Antibody Fv design against a DUF3800 domain-containing protein from Actinomycetota

Target sequence: MKRLPFTDAFVDESIRGQRYLMACVLVRAHELPTLRSELAELPGPKSSRVHFNAELDGRRAQLLQNFASWPIESFVVMCRRRHGVTEFEARARCLGHIVSALQGRSVERLVIESRQDDLDDERTIRRHRRPEPRLVFEHRRGADEPLLWIADGVAWAAGAGPRWSEHLGDRLAGIVEA

Starting Fv, numbered sequentially along each chain: VH: QVQLQESGPGLVAPSQSLSITCTVSGFSLTTYRVNWVRQPPGKGLEWLGMILGFGKTHYNSALKSRLSISKDNSKSQVFLKMNSLHTDDTARYYCARLRKKRFDYWGQGTTVTVSS VL: DIVLTQSPASLSASVGETVTITCRASGNADDSVAWYQQKQGKSPQLLVYYADELADGVPSRFSGSGSGTQYSLKINSLQPDDFGSYYCQHGYFGYKTFGGGTKLEIK

Structure prediction before any mutation:
């Protein structure tokens, strides 16, 4: 029986009109090498990564079913952009919720896909992060961190709706509003 | 030095079960997928199934009801079981390592003859 | 599941000649095609993967090409050591499949 805690989190977003979604994928450190090897089998021959926006629906379903067979947990945080809520503020609310949830579970490391707004992410994390339990964070390019492809797929599926997110089965714990 | 080696019974009677062991070295069964392939005498290659890093299995749909693949990561062994043998299950059985959609290393294979 | 149809089933050629073996997929194989050589009594050996990538240690007189549903293996300047059987292979999530094979005999 595996009793080891989740230690690493991988985060990516999906934007669906007025809904800002961020997926958080939790992984145990000792399972990272196997997950990276499984992920390395997924891109097409001429691709360096998986990106759900670029995939056809048949392949999307197969990818989600693959993720559902892995020893991961995920959840999604969503912010509806009502009057006066910017994309930046919606992301900050989702990310703040994620930081709080990760520290509540003693997750040690947060990895976010690198973007133009990495400095804004740093400010948001520093504002919400408690001194302990310790949570370190970093940004990585999607092509350089295959674990981010799972977060990409979970965010995409949550945004696309229940017929897609149900492929994840028990691996998607839920979608919550920030 | 990646190596795979099959070990099987040689001769088996019809209606009985076949068990073959693939012993691997030079890589971990948690990071590479091992596949089973057979080749009847004078015929082509037929994929039987595979076992993934976390233990999920996939089988040739025509043979799925008779096949079982398992592994022991600590012993570096992958096991193939096939039930309800017919004489046309006579073949050379290979295990092979999958890497990024191709079989880069193969065992030498073991011949199984199904005959009364 | 995709079915691979190889042609020709057998082929005779002289040393120094160039031959081409074809592999047709029943649907888009998305360049996920590999080629194997099997000499008599031996295990298959990888020649080409991803349709056109040469495996390590394989002589450059071997080359792969194709896309979609049509793929080919070309062998330039045939050597005596090139005789044997050749197989194309495709695999996607949850399955793998081989072509029927091509037996290459050197005159």
């Amino acid at each position: 029986m595996k009793r080891l805690p989740f230690t690493d989190a991988f985060v990516d977003e999906s934007i669906r009109g007025q809904r800002y979604l961020m997926a958080c994928v939790l992984v145990r450190a000792h399972e990272l090498p196997t997950l990276r090897s499984e992920l390395a089998e997924l891109p097409g021959p001429k691709s360096s990564r998986v990106h759900f926006n670029a995939e056809l629906d048949g392949r999307r379903a197969q990818l989600l079913q693959n993720f559902a067979s892995w020893p991961i947990e995920s959840f999604v945080v969503m912010c509806r952009r009502r009057h006066g809520v910017t994309e930046f503020e919606a992301r900050a609310r989702c990310l703040g919720h994620i930081v709080s949830a990760l520290q509540g579970r003693s997750v040690e490391r947060l990895v976010i896909e690198s973007r133009q707004d990495d400095l804004d992410d740093e400010r948001t994390i520093r504002r919400h992060r408690r001194p302990e339990p310790r949570l370190v964070f970093e940004h990585r390019r999607g092509a350089d961190e295959p674990l981010l492809w799972i977060a990409d797929g979970v965010a995409w599926a949550a945004g696309a709706g229940p017929r897609w997110s149900e492929h994840l089965g028990d691996r998607l714990a839920g979608i919550v509003e920030a | 030095q990646v190596q795979l080696q099959e070990s099987g019974p040689g001769l088996v009677a019809p209606s009985q079960s076949l068990s073959i062991t693939c012993t691997v070295s030079g890589f971990s069964l948690t990071t590479y997928r091992v596949n089973w392939v057979r080749q009847p005498p004078g015929k082509g290659l037929e994929w039987l199934g595979m076992i993934l890093g976390f233990g999920k299995t996939h089988y040739n749909s025509a043979l799925k009801s008779r096949l079982s693949i398992s592994k022991d990561n600590s012993k570096s062994q992958v096991f193939l079981k096939m039930n309800s043998l017919h004489t046309d299950d006579t073949a050379r059985y290979y295990c092979a390592r999958l890497r990024k959609k191709r079989f880069d290393y193969w065992g030498q294979g073991t011949t199984v003859t199904v005959s009364s | 599941d995709i079915v691979l149809t190889q042609s020709p089933a057998s082929l005779s050629a002289s040393v120094g000649e160039t031959v081409t073996i074809t592999c047709r997929a029943s649907g888009n194989a998305d360049d996920s095609v590999a080629w194997y050589q099997q000499k008599q009594g031996k295990s298959p050996q990888l020649l080409v993967y991803y349709a056109d990538e040469l495996a390590d240690g394989v002589p450059s007189r071997f080359s792969g090409s194709g896309s979609g549903t049509q793929y080919s293996l070309k062998i330039n300047s045939l050597q005596p050591d090139d005789f044997g059987s050749y197989y194309c292979q495709h695999g996607y999530f949850g399955y793998k499949t081989f072509g029927g094979g091509t037996k290459l005999e050197i005159k």

All structures and outcomes here were computed, and none was confirmed by experiment.

Round 1. Under heavy glycine 53 to leucine, heavy lysine 101 to leucine, light tyrosine 92 to tryptophan and light phenylalanine 93 to threonine, predicted affinity went up. Heavy Leu53 in CDR-H2 kept its backbone hydrogen bond to target Glu38 and added packing along the Thr34–Glu38 helix. Heavy Leu101 in CDR-H3 traded hydrogen bonds with target Glu41 for nonpolar contact with Pro45. In light CDR-L3, Trp92 lay against target Leu56, Gly58, Arg59 and Gln62, where tyrosine had made no steady contact. Light Thr93 gave up much of phenylalanine's packing but hydrogen-bonded to target Gln62 and Asn66. Any of these could have helped, and all were carried forward.

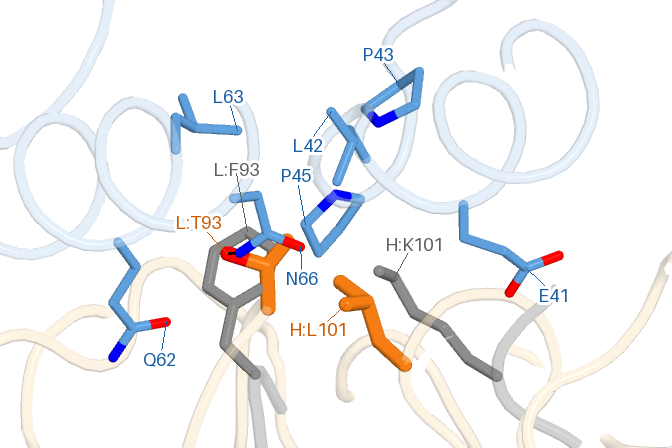
Light phenylalanine 93 to threonine and heavy lysine 101 to leucine near target Glu41, Pro45, Gln62 and Asn66, with old side chains gray, new ones orange and target residues blue. Dashes in these pictures mark polar contacts in a single prediction; a bond that most other predictions lack is treated as absent in the text.

Round 2. Relative to the running best, heavy phenylalanine 54 to lysine, heavy leucine 101 to phenylalanine and light aspartate 31 to glutamate greatly weakened the predicted association. No reliable pose emerged. Heavy Phe54 had rested on a largely nonpolar target patch including Leu35, Trp70 and Pro71, which probably suited a charged lysine poorly.

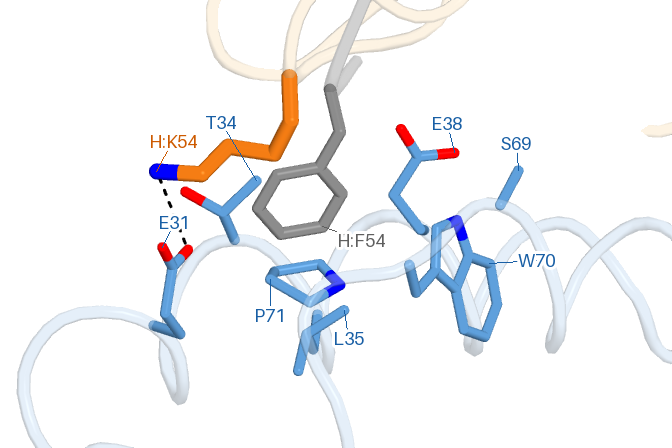
Heavy phenylalanine 54 to lysine near target Leu35, Trp70 and Pro71.

Round 3. Once heavy leucine 53 to phenylalanine, heavy leucine 101 to aspartate and light glutamate 53 to threonine were made, the modelled interaction was severely undermined. The Fv could not be placed with confidence. A ring at heavy 53 may have crowded the target helix, and aspartate put a charge where leucine had touched target Pro45.

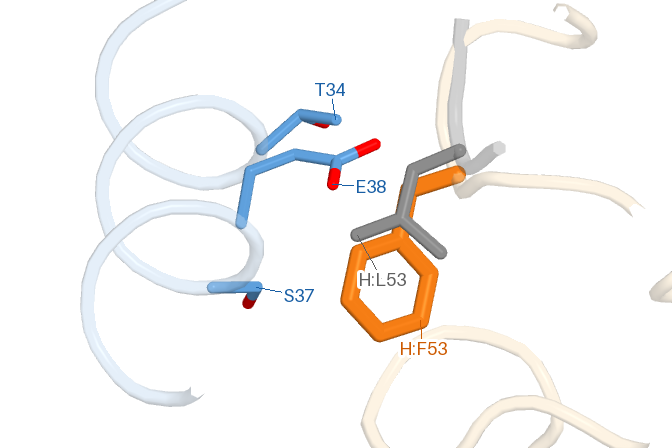
Heavy leucine 53 to phenylalanine near target Thr34, Ser37 and Glu38.

Round 4. With heavy leucine 52 to glycine, leucine 98 to valine and arginine 99 to phenylalanine, the predicted association was on par with the running best. These positions only grazed the target before and after, which may explain the tolerance. The mutations were not kept.

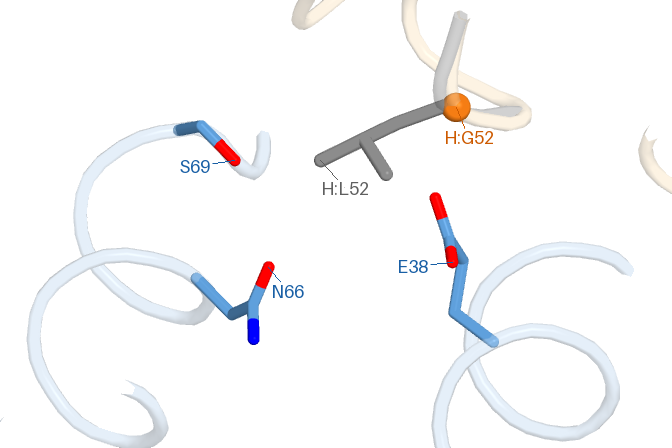
Heavy leucine 52 to glycine near target Glu38, Asn66 and Ser69.

Round 5. Under heavy leucine 52 to tyrosine and phenylalanine 103 to leucine, computed affinity rose. Heavy Tyr52 packed against target Asn66 and Ser69, which leucine had only brushed, plausibly through its longer reach. Heavy 103 made no steady contact either way, though an indirect effect remained possible. Both mutations joined the running best.

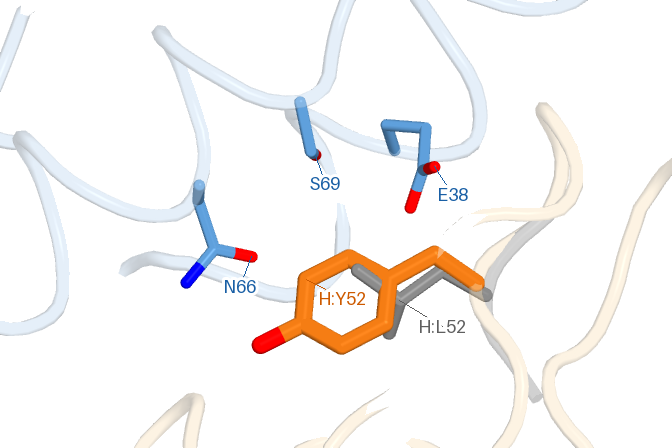
Heavy leucine 52 to tyrosine near target Glu38, Asn66 and Ser69.

Round 6. Relative to the running best, heavy tyrosine 52 to leucine and light aspartate 30 to tyrosine sharply weakened the modelled association. Packing from heavy 52 faded, and heavy Arg33 lost a hydrogen bond to target Asn66. Light Tyr30 still touched target Leu56, but the drop exceeded the previous round's gain, so it may have shared the blame.

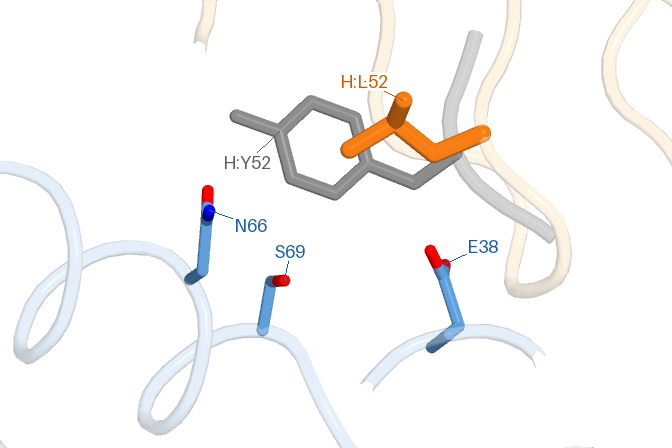
Heavy tyrosine 52 to leucine near target Glu38, Asn66 and Ser69.

Round 7. Once heavy tyrosine 32 to glutamate, heavy phenylalanine 54 to isoleucine, light asparagine 28 to aspartate and light tyrosine 95 to glycine were made, the predicted interaction was badly undermined. Heavy Ile54 retained only target Thr34 and Trp70 from the ring's broad footprint, suggesting that hydrophobicity alone was insufficient. Heavy 32 and light 95 also lost their faint contacts.

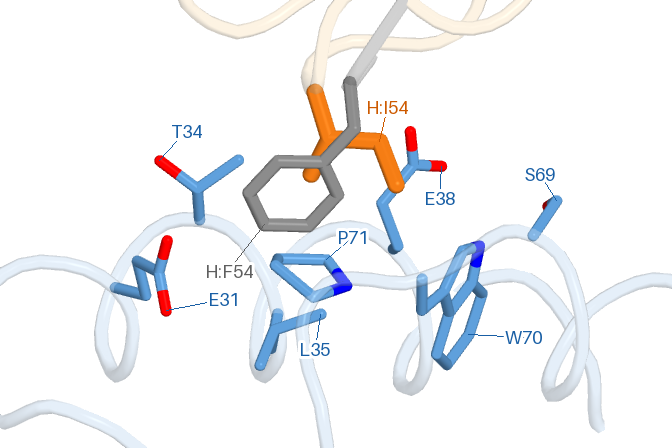
Heavy phenylalanine 54 to isoleucine near target Thr34, Leu35, Trp70 and Pro71.

Round 8. With heavy tyrosine 52 to tryptophan and leucine 101 to isoleucine, the computed association was strongly disfavored against the running best. Heavy Trp52 reached further, to target Glu38, Leu42 and Trp70, but heavy Arg33 lost its bond to target Asn66. Heavy Ile101, branched nearer the backbone, left target Gly44 and Pro45. The added packing apparently did not offset these losses.

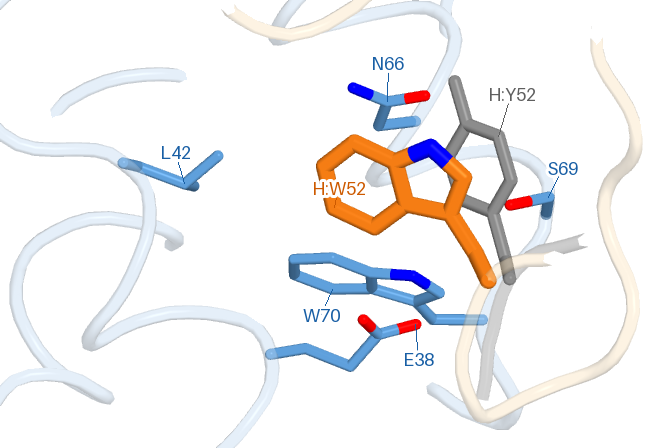
Heavy tyrosine 52 to tryptophan near target Glu38, Leu42, Asn66 and Trp70.

Round 9. Under heavy tyrosine 32 to phenylalanine and light aspartate 31 to glutamate, predicted affinity went down. Light Glu31 in CDR-L1 gained a salt bridge to target Lys46, while heavy 32 remained marginal. However, heavy Leu101 lost target Gly44 and light Ser32 lost target Pro45. An exposed ion pair may have been worth less than close packing on this loop.

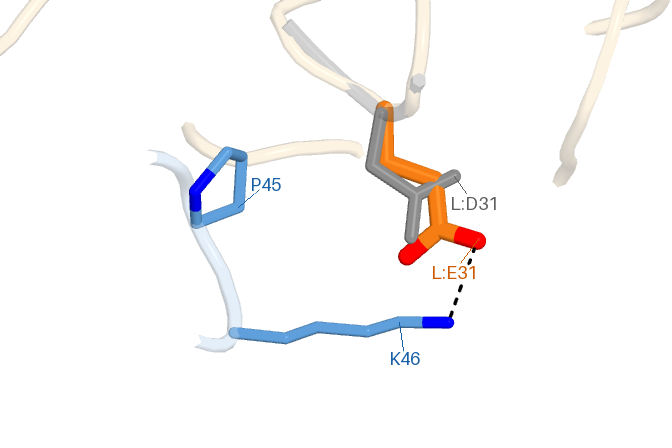
Light aspartate 31 to glutamate near target Pro45 and Lys46.

Round 10. Relative to the running best, heavy arginine 33 to tyrosine, heavy tyrosine 52 to proline, heavy leucine 101 to valine and light threonine 93 to isoleucine greatly weakened the predicted association. No dependable pose remained. The mutations removed the charge pairing heavy Arg33 with target Glu38 and the light Thr93 hydroxyl near target Asn66, while proline may have distorted CDR-H2.

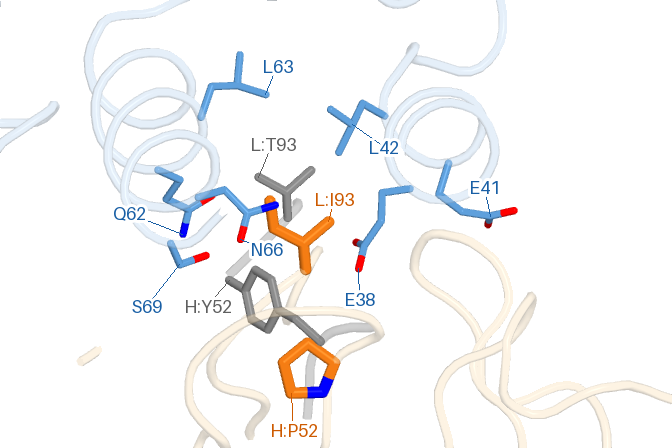
Light threonine 93 to isoleucine and heavy tyrosine 52 to proline near target Leu42, Gln62, Asn66 and Ser69.

Round 11. Once heavy leucine 53 to phenylalanine and phenylalanine 54 to tyrosine were made, the modelled interaction was severely undermined. The pose became uncertain. Both positions had packed against the target helix bearing Thr34 and Glu38, which perhaps left no room for an extra ring or hydroxyl.

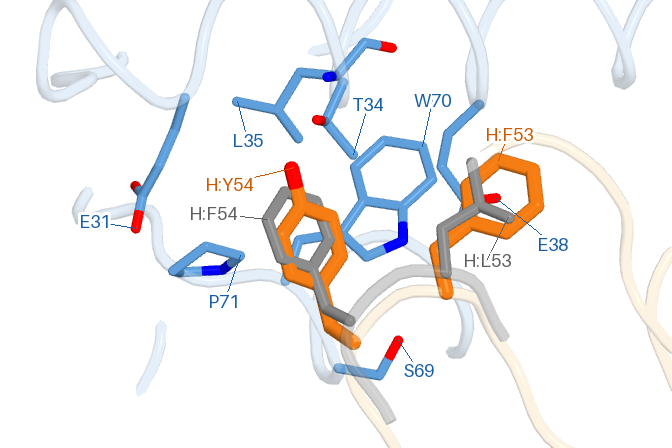
Heavy phenylalanine 54 to tyrosine and leucine 53 to phenylalanine near target Thr34, Glu38 and Trp70.

Round 12. With heavy threonine 30 to leucine, threonine 31 to glutamate and lysine 56 to asparagine, the predicted association was favored over the running best. The short amide of heavy Asn56 kept the packing on target Ser69 and added a hydrogen bond, a plausible source of the gain. Heavy 30 and 31 stayed peripheral, and heavy Tyr52 loosened from target Asn66. All three mutations were carried forward.

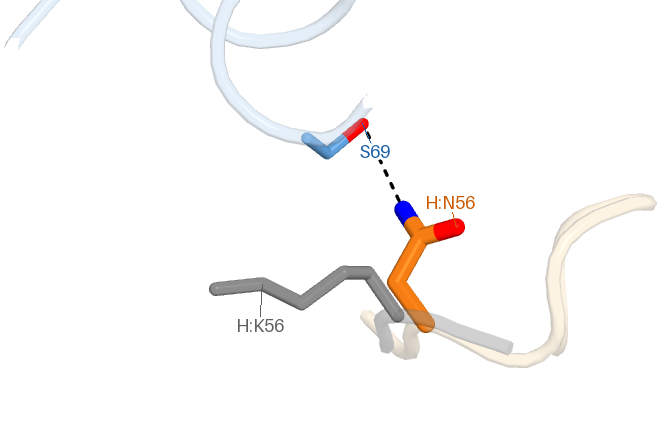
Heavy lysine 56 to asparagine beside target Ser69.

Round 13. Under heavy glutamate 31 to tyrosine, heavy arginine 33 to leucine, heavy tyrosine 52 to isoleucine and light tyrosine 95 to histidine, computed affinity fell steeply. Heavy Leu33 could form neither arginine's salt bridge to target Glu38 nor its hydrogen bond to Asn66, probably a major cost. Heavy Asn56 also lost its bond to target Ser69, and heavy Leu101 left the target loop.

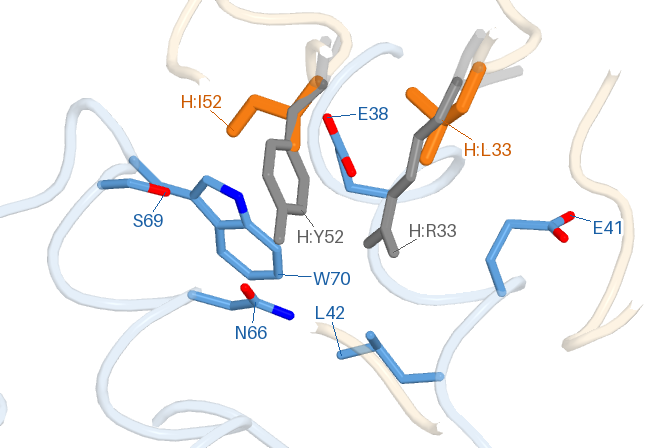
Heavy arginine 33 to leucine and tyrosine 52 to isoleucine near target Glu38, Asn66 and Ser69.

Round 14. Relative to the running best, heavy leucine 53 to phenylalanine, light serine 32 to tyrosine and light tyrosine 50 to arginine greatly weakened the predicted association. No trustworthy pose was found. Both light positions had touched target Pro45, where added bulk or charge may have fitted poorly. Heavy Phe53 accompanied a lost pose whenever it appeared, though it was never tried alone.

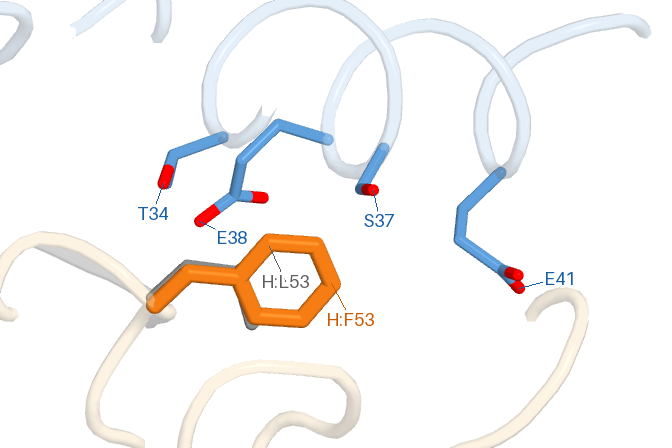
Heavy leucine 53 to phenylalanine near target Thr34, Ser37, Glu38 and Glu41.

The best design came from round 12, with a confidently modelled interface and far better predicted binding than the start: VH: QVQLQESGPGLVAPSQSLSITCTVSGFSLLEYRVNWVRQPPGKGLEWLGMIYLFGNTHYNSALKSRLSISKDNSKSQVFLKMNSLHTDDTARYYCARLRKLRLDYWGQGTTVTVSS VL: DIVLTQSPASLSASVGETVTITCRASGNADDSVAWYQQKQGKSPQLLVYYADELADGVPSRFSGSGSGTQYSLKINSLQPDDFGSYYCQHGWTGYKTFGGGTKLEIK

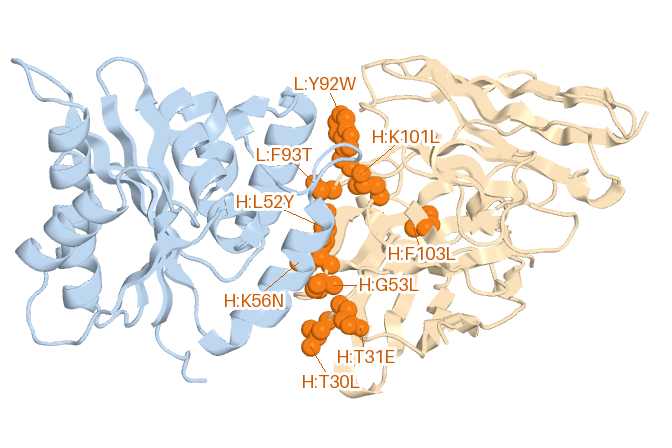
The final complex, target pale blue and binder pale orange, with side chains that differ from the start as orange spheres.

Mutations always came in groups, so single-position preferences remained inferences. In the heavy chain, the predictions favored arginine at 33 for target Glu38 and Asn66, leucine at 53 along the helix, and phenylalanine at 54 on target Leu35, Trp70 and Pro71. They also favored tyrosine at heavy 52, a short amide at heavy 56 for target Ser69, and leucine at heavy 101 against target Gly44 and Pro45.

In the light chain, they favored tryptophan at 92 across target Leu56, Gly58, Arg59 and Gln62, and a small hydrogen-bonding residue at 93 for target Gln62 and Asn66. Light Asp31, Ser32 and Tyr50 enclosed target Pro45, with Asp31 also pairing with target Lys46 in the final model. The predictions disfavored designs that put a ring at heavy 53, replaced heavy Arg33 or Phe54, or gained new contacts while losing heavy Leu101's packing on the target loop.